Tuning a minibinder against a Pseudonocardia DUF3303 protein

The target is a DUF3303 domain-containing protein from Pseudonocardia, or possibly one domain of it: MGQIYLQKFVYRDGATKADIDAAWAEAFRAMARTGNYGNVDKGVAHQKSLGSAWGGYVLIEVDDPDSFAAYQVFHMQNYGHVAHMTWEPVYDTDRVFAEAVAAAL

The starting minibinder has 93 residues: SSFLEALAEENGIPFGDDYVIFDVDAFDKSRGKWIDVGDLLVHKDISAAAKKFLAEAFGADSSSQQKIEIDDGEIILPDNSKNNIRLRVRLVR

The site spans both strands and helices of the target. The binder's second strand pairs with the backbone of target Met85, and its second helix rests on target Asp66, Ala69, Ala70 and Val73. Its first helix and the following loop cover target Val96 and Tyr91.

All structures and effects here come from computation, not from experiment. Each design makes one or two swaps in the template, meaning the best binder so far. Swaps always name binder residues.

The first design combines Asp36Ser and Asp39Glu in the second strand. Asp36 has a backbone hydrogen bond to target Arg12, while Asp39 pairs with target Met85 and lies against Thr86. Predicted binding after the swaps is about the same, so the template stays. Those contacts survive, plausibly because backbone bonds depend little on the side chain, and Ser36 adds a hydrogen bond to target His84 without a net benefit.

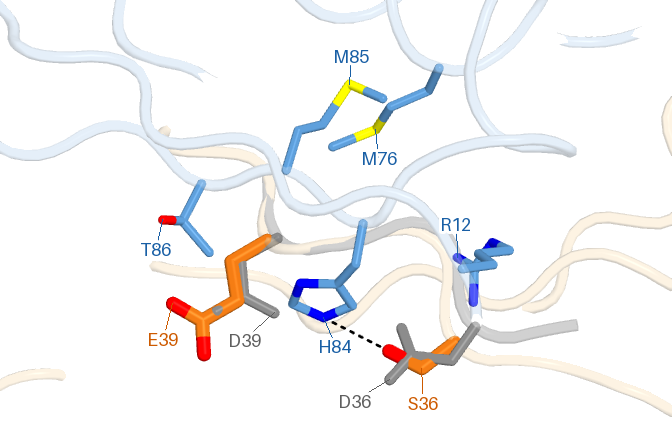
Asp36Ser and Asp39Glu near target Arg12, His84, Met85 and Thr86, with old side chains gray, new ones orange and target residues blue. In every panel, a dashed line is a polar contact in that particular model; only those that persist from model to model count as bonds in the text.

Tyr19Glu replaces a first-strand ring that rests on target Pro89. Versus the template, this variant is predicted to be the weaker binder. Glu19 hydrogen-bonds to target Tyr5 but leaves Pro89. Binder His43 loses its own bond to that tyrosine, and binder Phe58 leaves target Val73. A charged carboxylate is probably a poor substitute for a broad ring against proline.

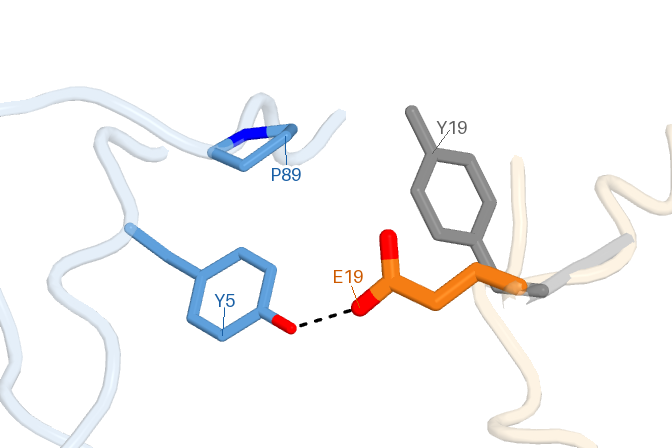
Tyr19Glu beside target Tyr5 and Pro89.

Leu41Ile comes with Leu91Val. Leu41, in the second strand, touches target Tyr5 and has a backbone hydrogen bond to Gln72, while Leu91, in the binder's tail, has no stable partner. The computed verdict is that binding worsens. Ile41 keeps both contacts and adds target Trp87, and Val91 stays unengaged, so the contacts do not explain the loss.

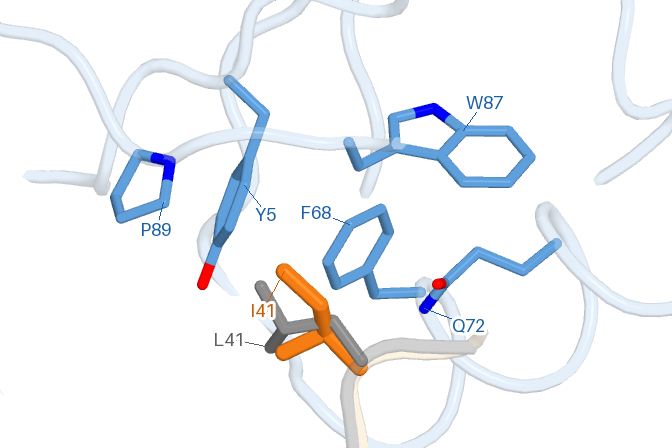
Leu41Ile among target Tyr5, Phe68, Gln72 and Trp87.

Phe15Tyr and Ile46Glu change loop residues that sit against target Tyr91 and Pro65, respectively. With these swaps, the modelled interaction is badly undermined, and no reliable bound arrangement emerges. Putting a charge against the proline may be costly, though the added hydroxyl at position 15 could also contribute.

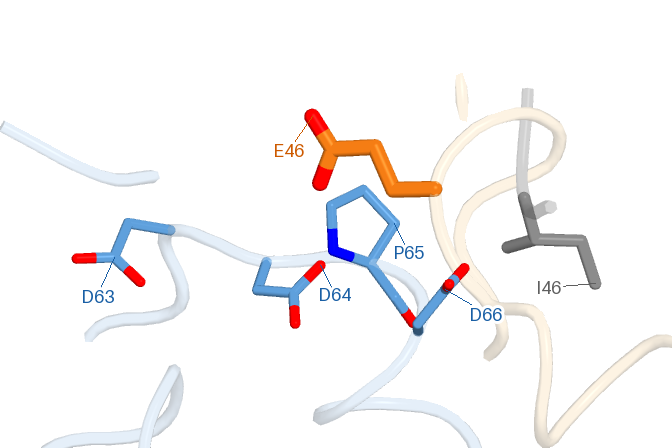
Ile46Glu laid onto the template's pose, near target Asp64, Pro65 and Asp66.

The next design pairs Gly38Thr with Ile46Glu, again replacing the isoleucine on target Pro65. Gly38, in the second strand, only grazes target Met76, His84 and Met85. Computationally, this variant binds far less favorably than the template, and it cannot be placed with confidence. The repeat casts suspicion on Glu46, but threonine might also crowd the paired strands.

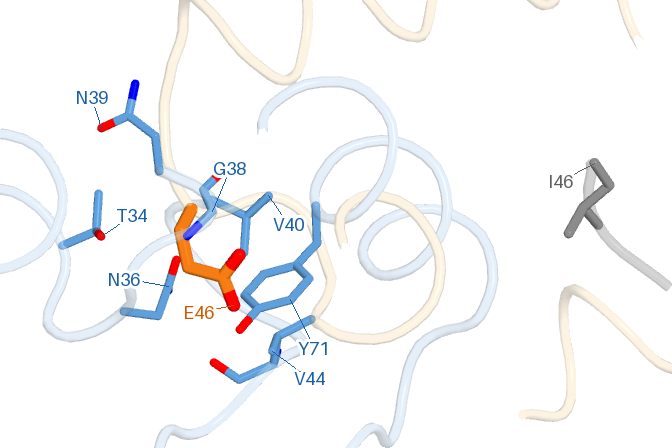
Ile46Glu laid onto the template's pose, with target Thr34, Asn36, Asn39 and Tyr71 among the residues drawn.

Leu41Gly and Leu91Phe alter the leucine on target Tyr5 and the free tail leucine. Together they are a large setback for predicted binding, leaving the binder's position uncertain. Glycine removes the side chain and tends to loosen a strand, which is a likely cause, although Phe91 is not ruled out.

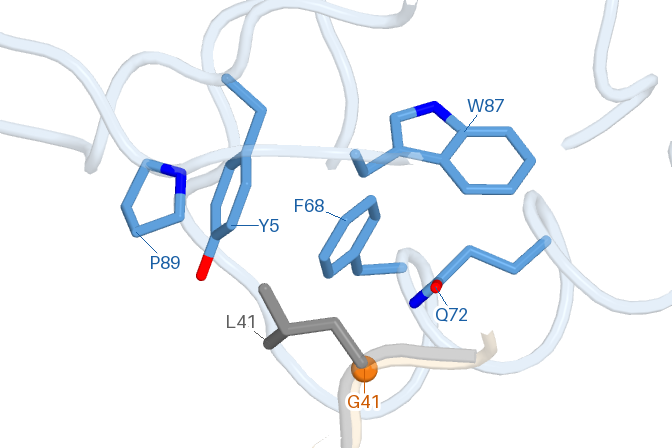
Leu41Gly with target Tyr5, Phe68, Gln72 and Trp87.

Val42Leu lengthens a second-strand residue that has no lasting target contact. Binding after this swap is predicted to be weaker. Leu42 reaches target Ala69 and binder Tyr19 engages target Tyr5, but binder Phe58 comes off target Val73. In this template, the extra bulk may unsettle the second helix.

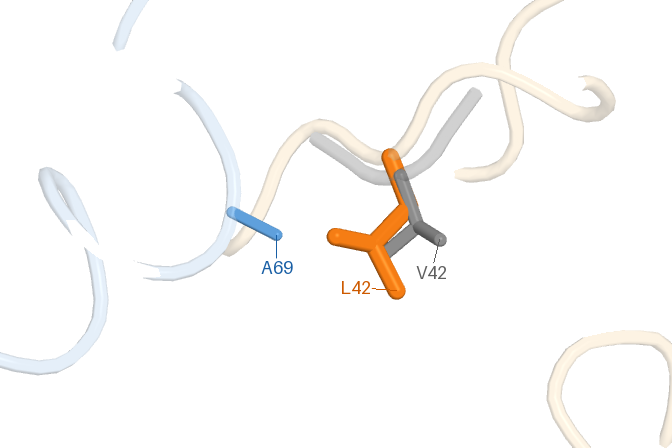
Val42Leu beside target Ala69.

Asp36Ser and Ile46Leu change the residues that meet target Arg12 and Pro65. Against the template, this variant is expected to be the weaker binder. Both contacts persist, Ser36 again bonds to target His84, and Leu46 also touches target Asp66. These additions do not account for the decline, and neither swap can be singled out.

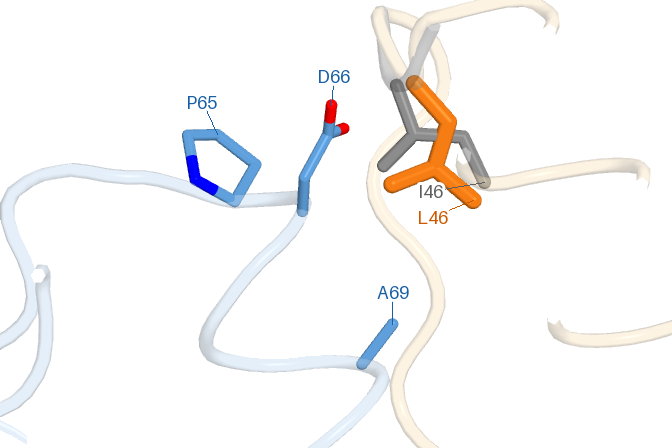
Ile46Leu near target Pro65, Asp66 and Ala69.

Leu41Ile now appears alone, at the position facing target Tyr5 and Gln72. The modelled verdict is worse binding, even though Ile41 holds those partners and adds target Phe68 and Trp87. Isoleucine branches closer to the backbone than leucine and may fit this aromatic patch less comfortably. Touching more residues need not mean fitting better.

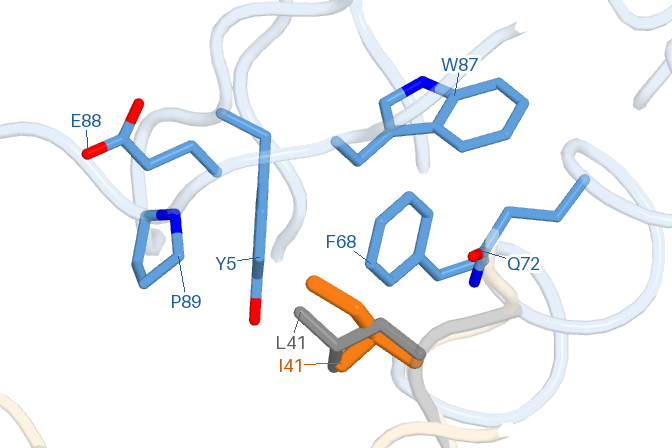
Leu41Ile with target Tyr5, Phe68, Gln72, Trp87 and Glu88.

Leu41Lys and Ile46Leu replace the side chains on target Tyr5 and Pro65. The pair severely undermines the predicted interaction, and no trustworthy complex results. Burying lysine's charge among aromatic rings is a plausible cause, though its effect is not separated from that of Leu46.

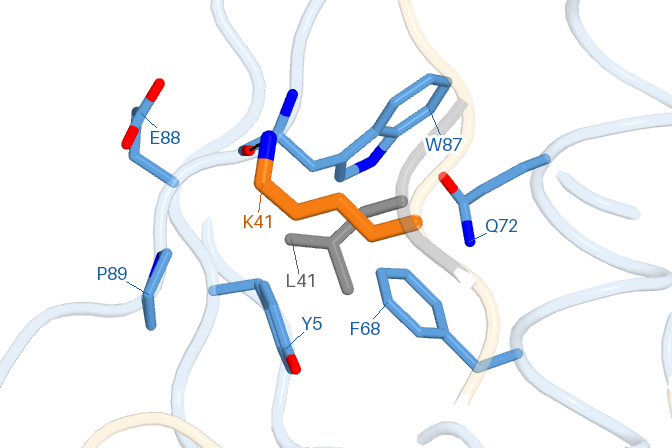
Leu41Lys among target Tyr5, Phe68, Trp87 and Glu88.

Asp39Glu comes with Arg93Asn. Asp39 pairs with target Met85 and touches Thr86, while Arg93, at the binder's C-terminus, has no regular contact. In the computation, this design binds more favorably than the template and takes its place, so both swaps carry forward.

Neither swapped residue gains a partner, but the binder's C-terminal stretch settles onto the target. Binder Val89 meets target Gln77, binder Leu91 meets target Gly80, and binder Val92 forms a backbone-to-backbone hydrogen bond with Gln77. Removing the long, charged arginine may let the tail approach, but the credit belongs to the pair.

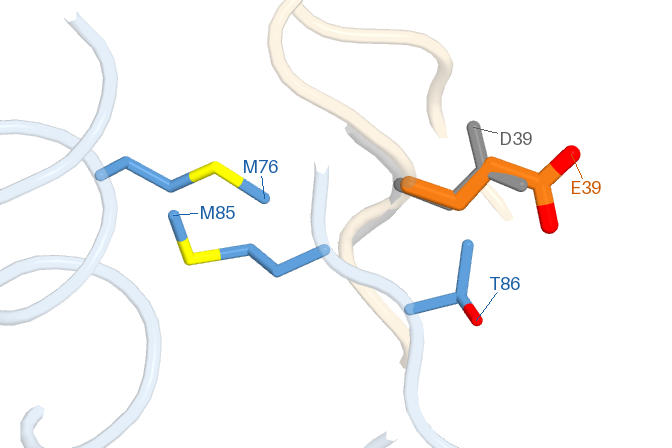
Asp39Glu beside target Met76, Met85 and Thr86.

Leu4Glu and Asn11Gln lie in the first helix, where Leu4 brushes target Thr93 and Asn11 has no consistent partner. Introduced into the new template, they are a setback for predicted binding. Gln11 reaches target Val96 and binder Ala57 meets target Val73, but target Gln77 loses its packing with binder Val89 and its bond to Val92. Those losses may outweigh the gains.

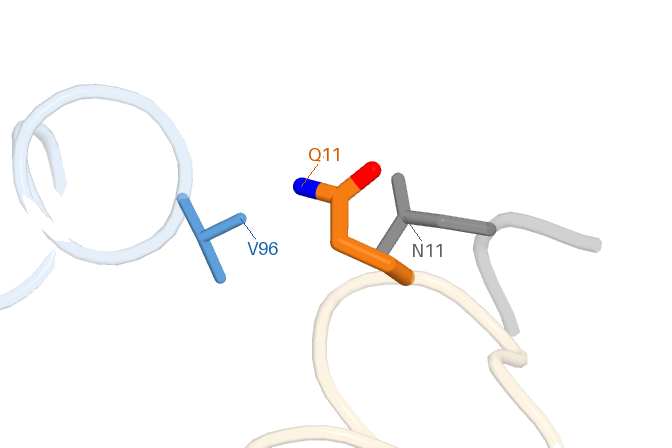
Asn11Gln next to target Val96.

Asp36Ser is next tried alone, at the residue whose backbone bonds to target Arg12. Modelled binding after the swap is weaker. Ser36 keeps that bond and adds the one to target His84, but binder Val89 and Leu91 lose their packing around target Gln77 and Gly80. This may explain why the first design tolerates serine, since its template has no tail contacts to lose.

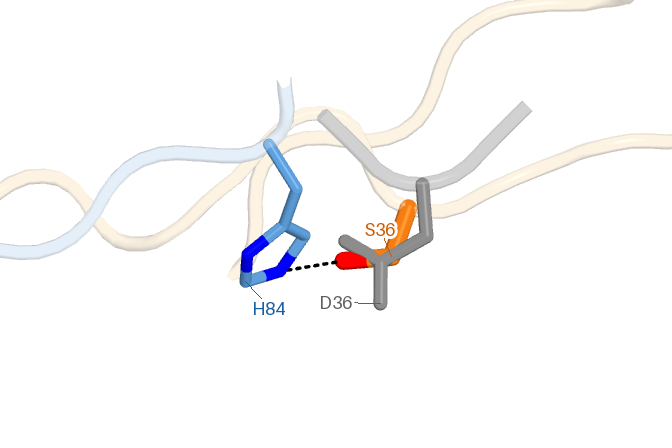
Asp36Ser beside target His84.

Val42Leu returns, now in a template carrying Glu39 and Asn93, where the valine still has no steady partner. This variant is predicted to be the stronger binder and becomes the template. Leu42 again rests on target Ala69, this time without binder Phe58 leaving target Val73. The longer side chain seems to pay off when the surrounding packing stays intact, so one swap can go either way depending on its background.

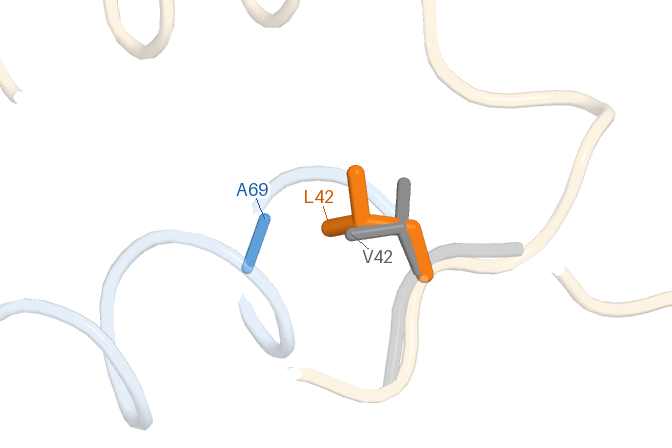
Val42Leu with target Ala69.

Leu4Glu is now paired with Asp36Ser. In this template Leu4 has no firm target contact, and Asp36 retains its backbone bond to target Arg12. The computed verdict is much worse binding. Ser36 bonds to target His84, but the binder shifts. Its Ile85 and Leu87 find target His81 and Gln77, while its Val37 leaves target Met76 and its Val89 and Leu91 leave Gln77. The new packing appears to be a poor trade.

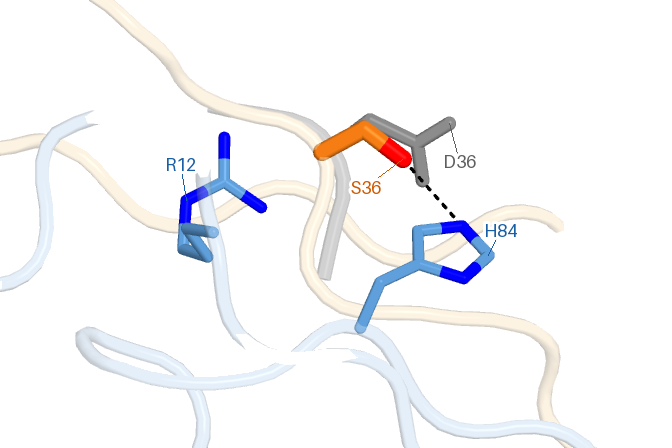
Asp36Ser near target Arg12 and His84.

Asp36Ser then goes alone into the same template, opposite target Arg12. Because of this swap, the predicted interaction is greatly undermined. The bond to target His84 appears once more, while binder Val89 and Leu91 again lose their hold around target Gln77 and Gly80. Aspartate seems to support the tail indirectly, though the contacts do not show how.

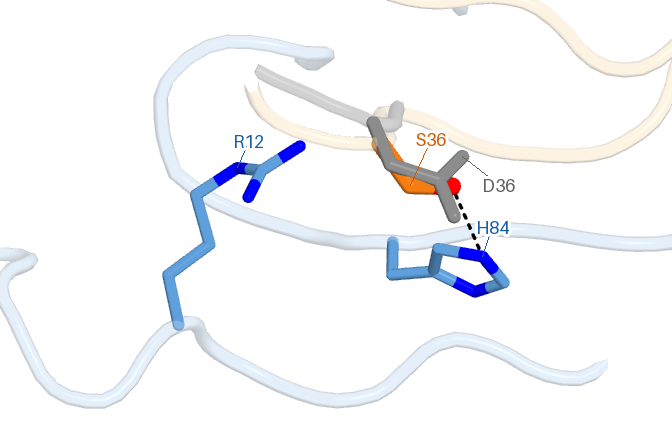
Asp36Ser with target Arg12 and His84.

Leu77Phe changes a loop residue with no persistent target contact. Computationally, the variant binds less favorably than the template. Phe77 finds no partner either, so the contacts offer no explanation. The larger ring might disturb the binder's own fold.

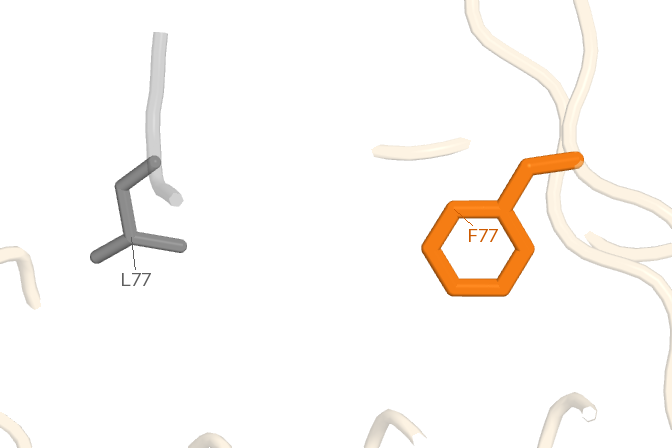
Leu77Phe with the old binder laid onto the new pose, and no target residue close enough to draw.

Tyr19His replaces a ring that now hydrogen-bonds to target Tyr5 and lies against both Tyr5 and Pro89. The swap is a setback for modelled binding. His19 keeps those contacts, and binder Ile13 and Ile85 gain packing, but binder Leu41 leaves target Phe68, and binder Val89 and Leu91 leave target Gln77. Like glutamate, histidine may be too small and polar to seat the binder as tyrosine does.

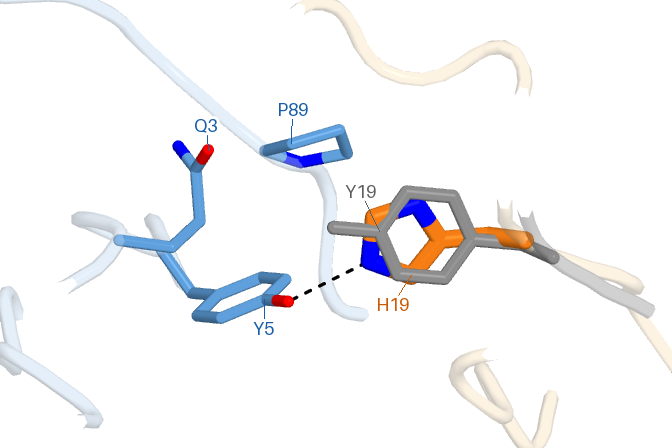
Tyr19His near target Gln3, Tyr5 and Pro89.

Leu91Val shortens the tail residue that now lies on target Gln77 and Gly80. Predicted binding after the swap is far weaker. Val91 makes no lasting contact, and binder Val89 and Val92 also release target Gln77, including the backbone bond. Leucine's reach probably anchors this whole stretch.

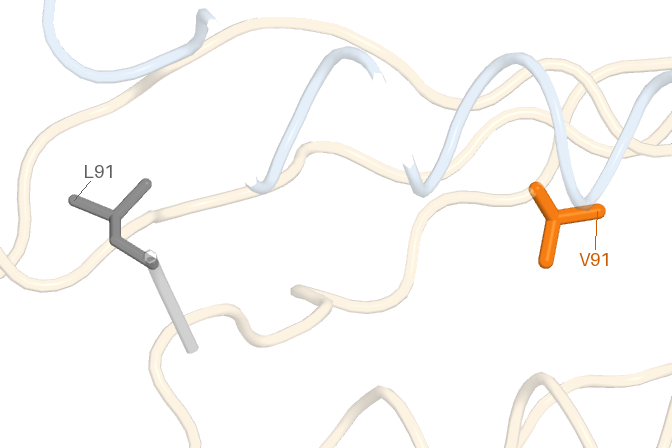
Leu91Val with the old binder laid onto the new pose, and no target residue within drawing range.

The best design overall carries Asp39Glu, Val42Leu and Arg93Asn. Its interface is modelled with confidence, and it is predicted to bind far better than the starting binder.

Its sequence is: SSFLEALAEENGIPFGDDYVIFDVDAFDKSRGKWIDVGELLLHKDISAAAKKFLAEAFGADSSSQQKIEIDDGEIILPDNSKNNIRLRVRLVN

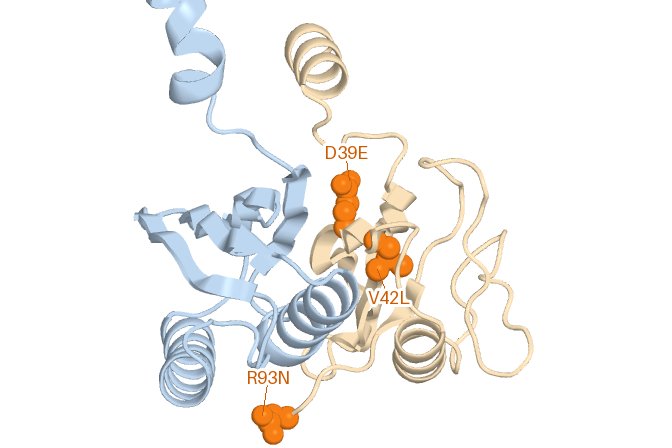
The whole final complex, with the target pale blue, the binder pale orange, and Asp39Glu, Val42Leu and Arg93Asn as orange spheres.

Against this target, the predictions favor a paired strand flanked by nonpolar packing. Binder Val37 and Glu39 bond to the backbone of target Met85. Binder position 41 does best with leucine against target Tyr5, Phe68 and Trp87, and position 19 with tyrosine over target Tyr5 and Pro89. The best design also keeps its Phe15 on target Tyr91, its Ile46 on target Pro65, and its Phe53 and Phe58 on target Val73.

They also favor a tail held against target Gln77 and Gly80. That arrangement appears with binder Glu39 and Asn93 together, and seems to need leucine at 91 and aspartate at 36. In that background, binder Leu42 adds useful packing on target Ala69.

The predictions argue against smaller side chains at binder positions 19 and 91, isoleucine at 41, phenylalanine at 77, and serine at 36 despite its extra hydrogen bond. Glycine or lysine at 41 and glutamate at 4 or 46 also look risky, although each is seen only alongside another swap.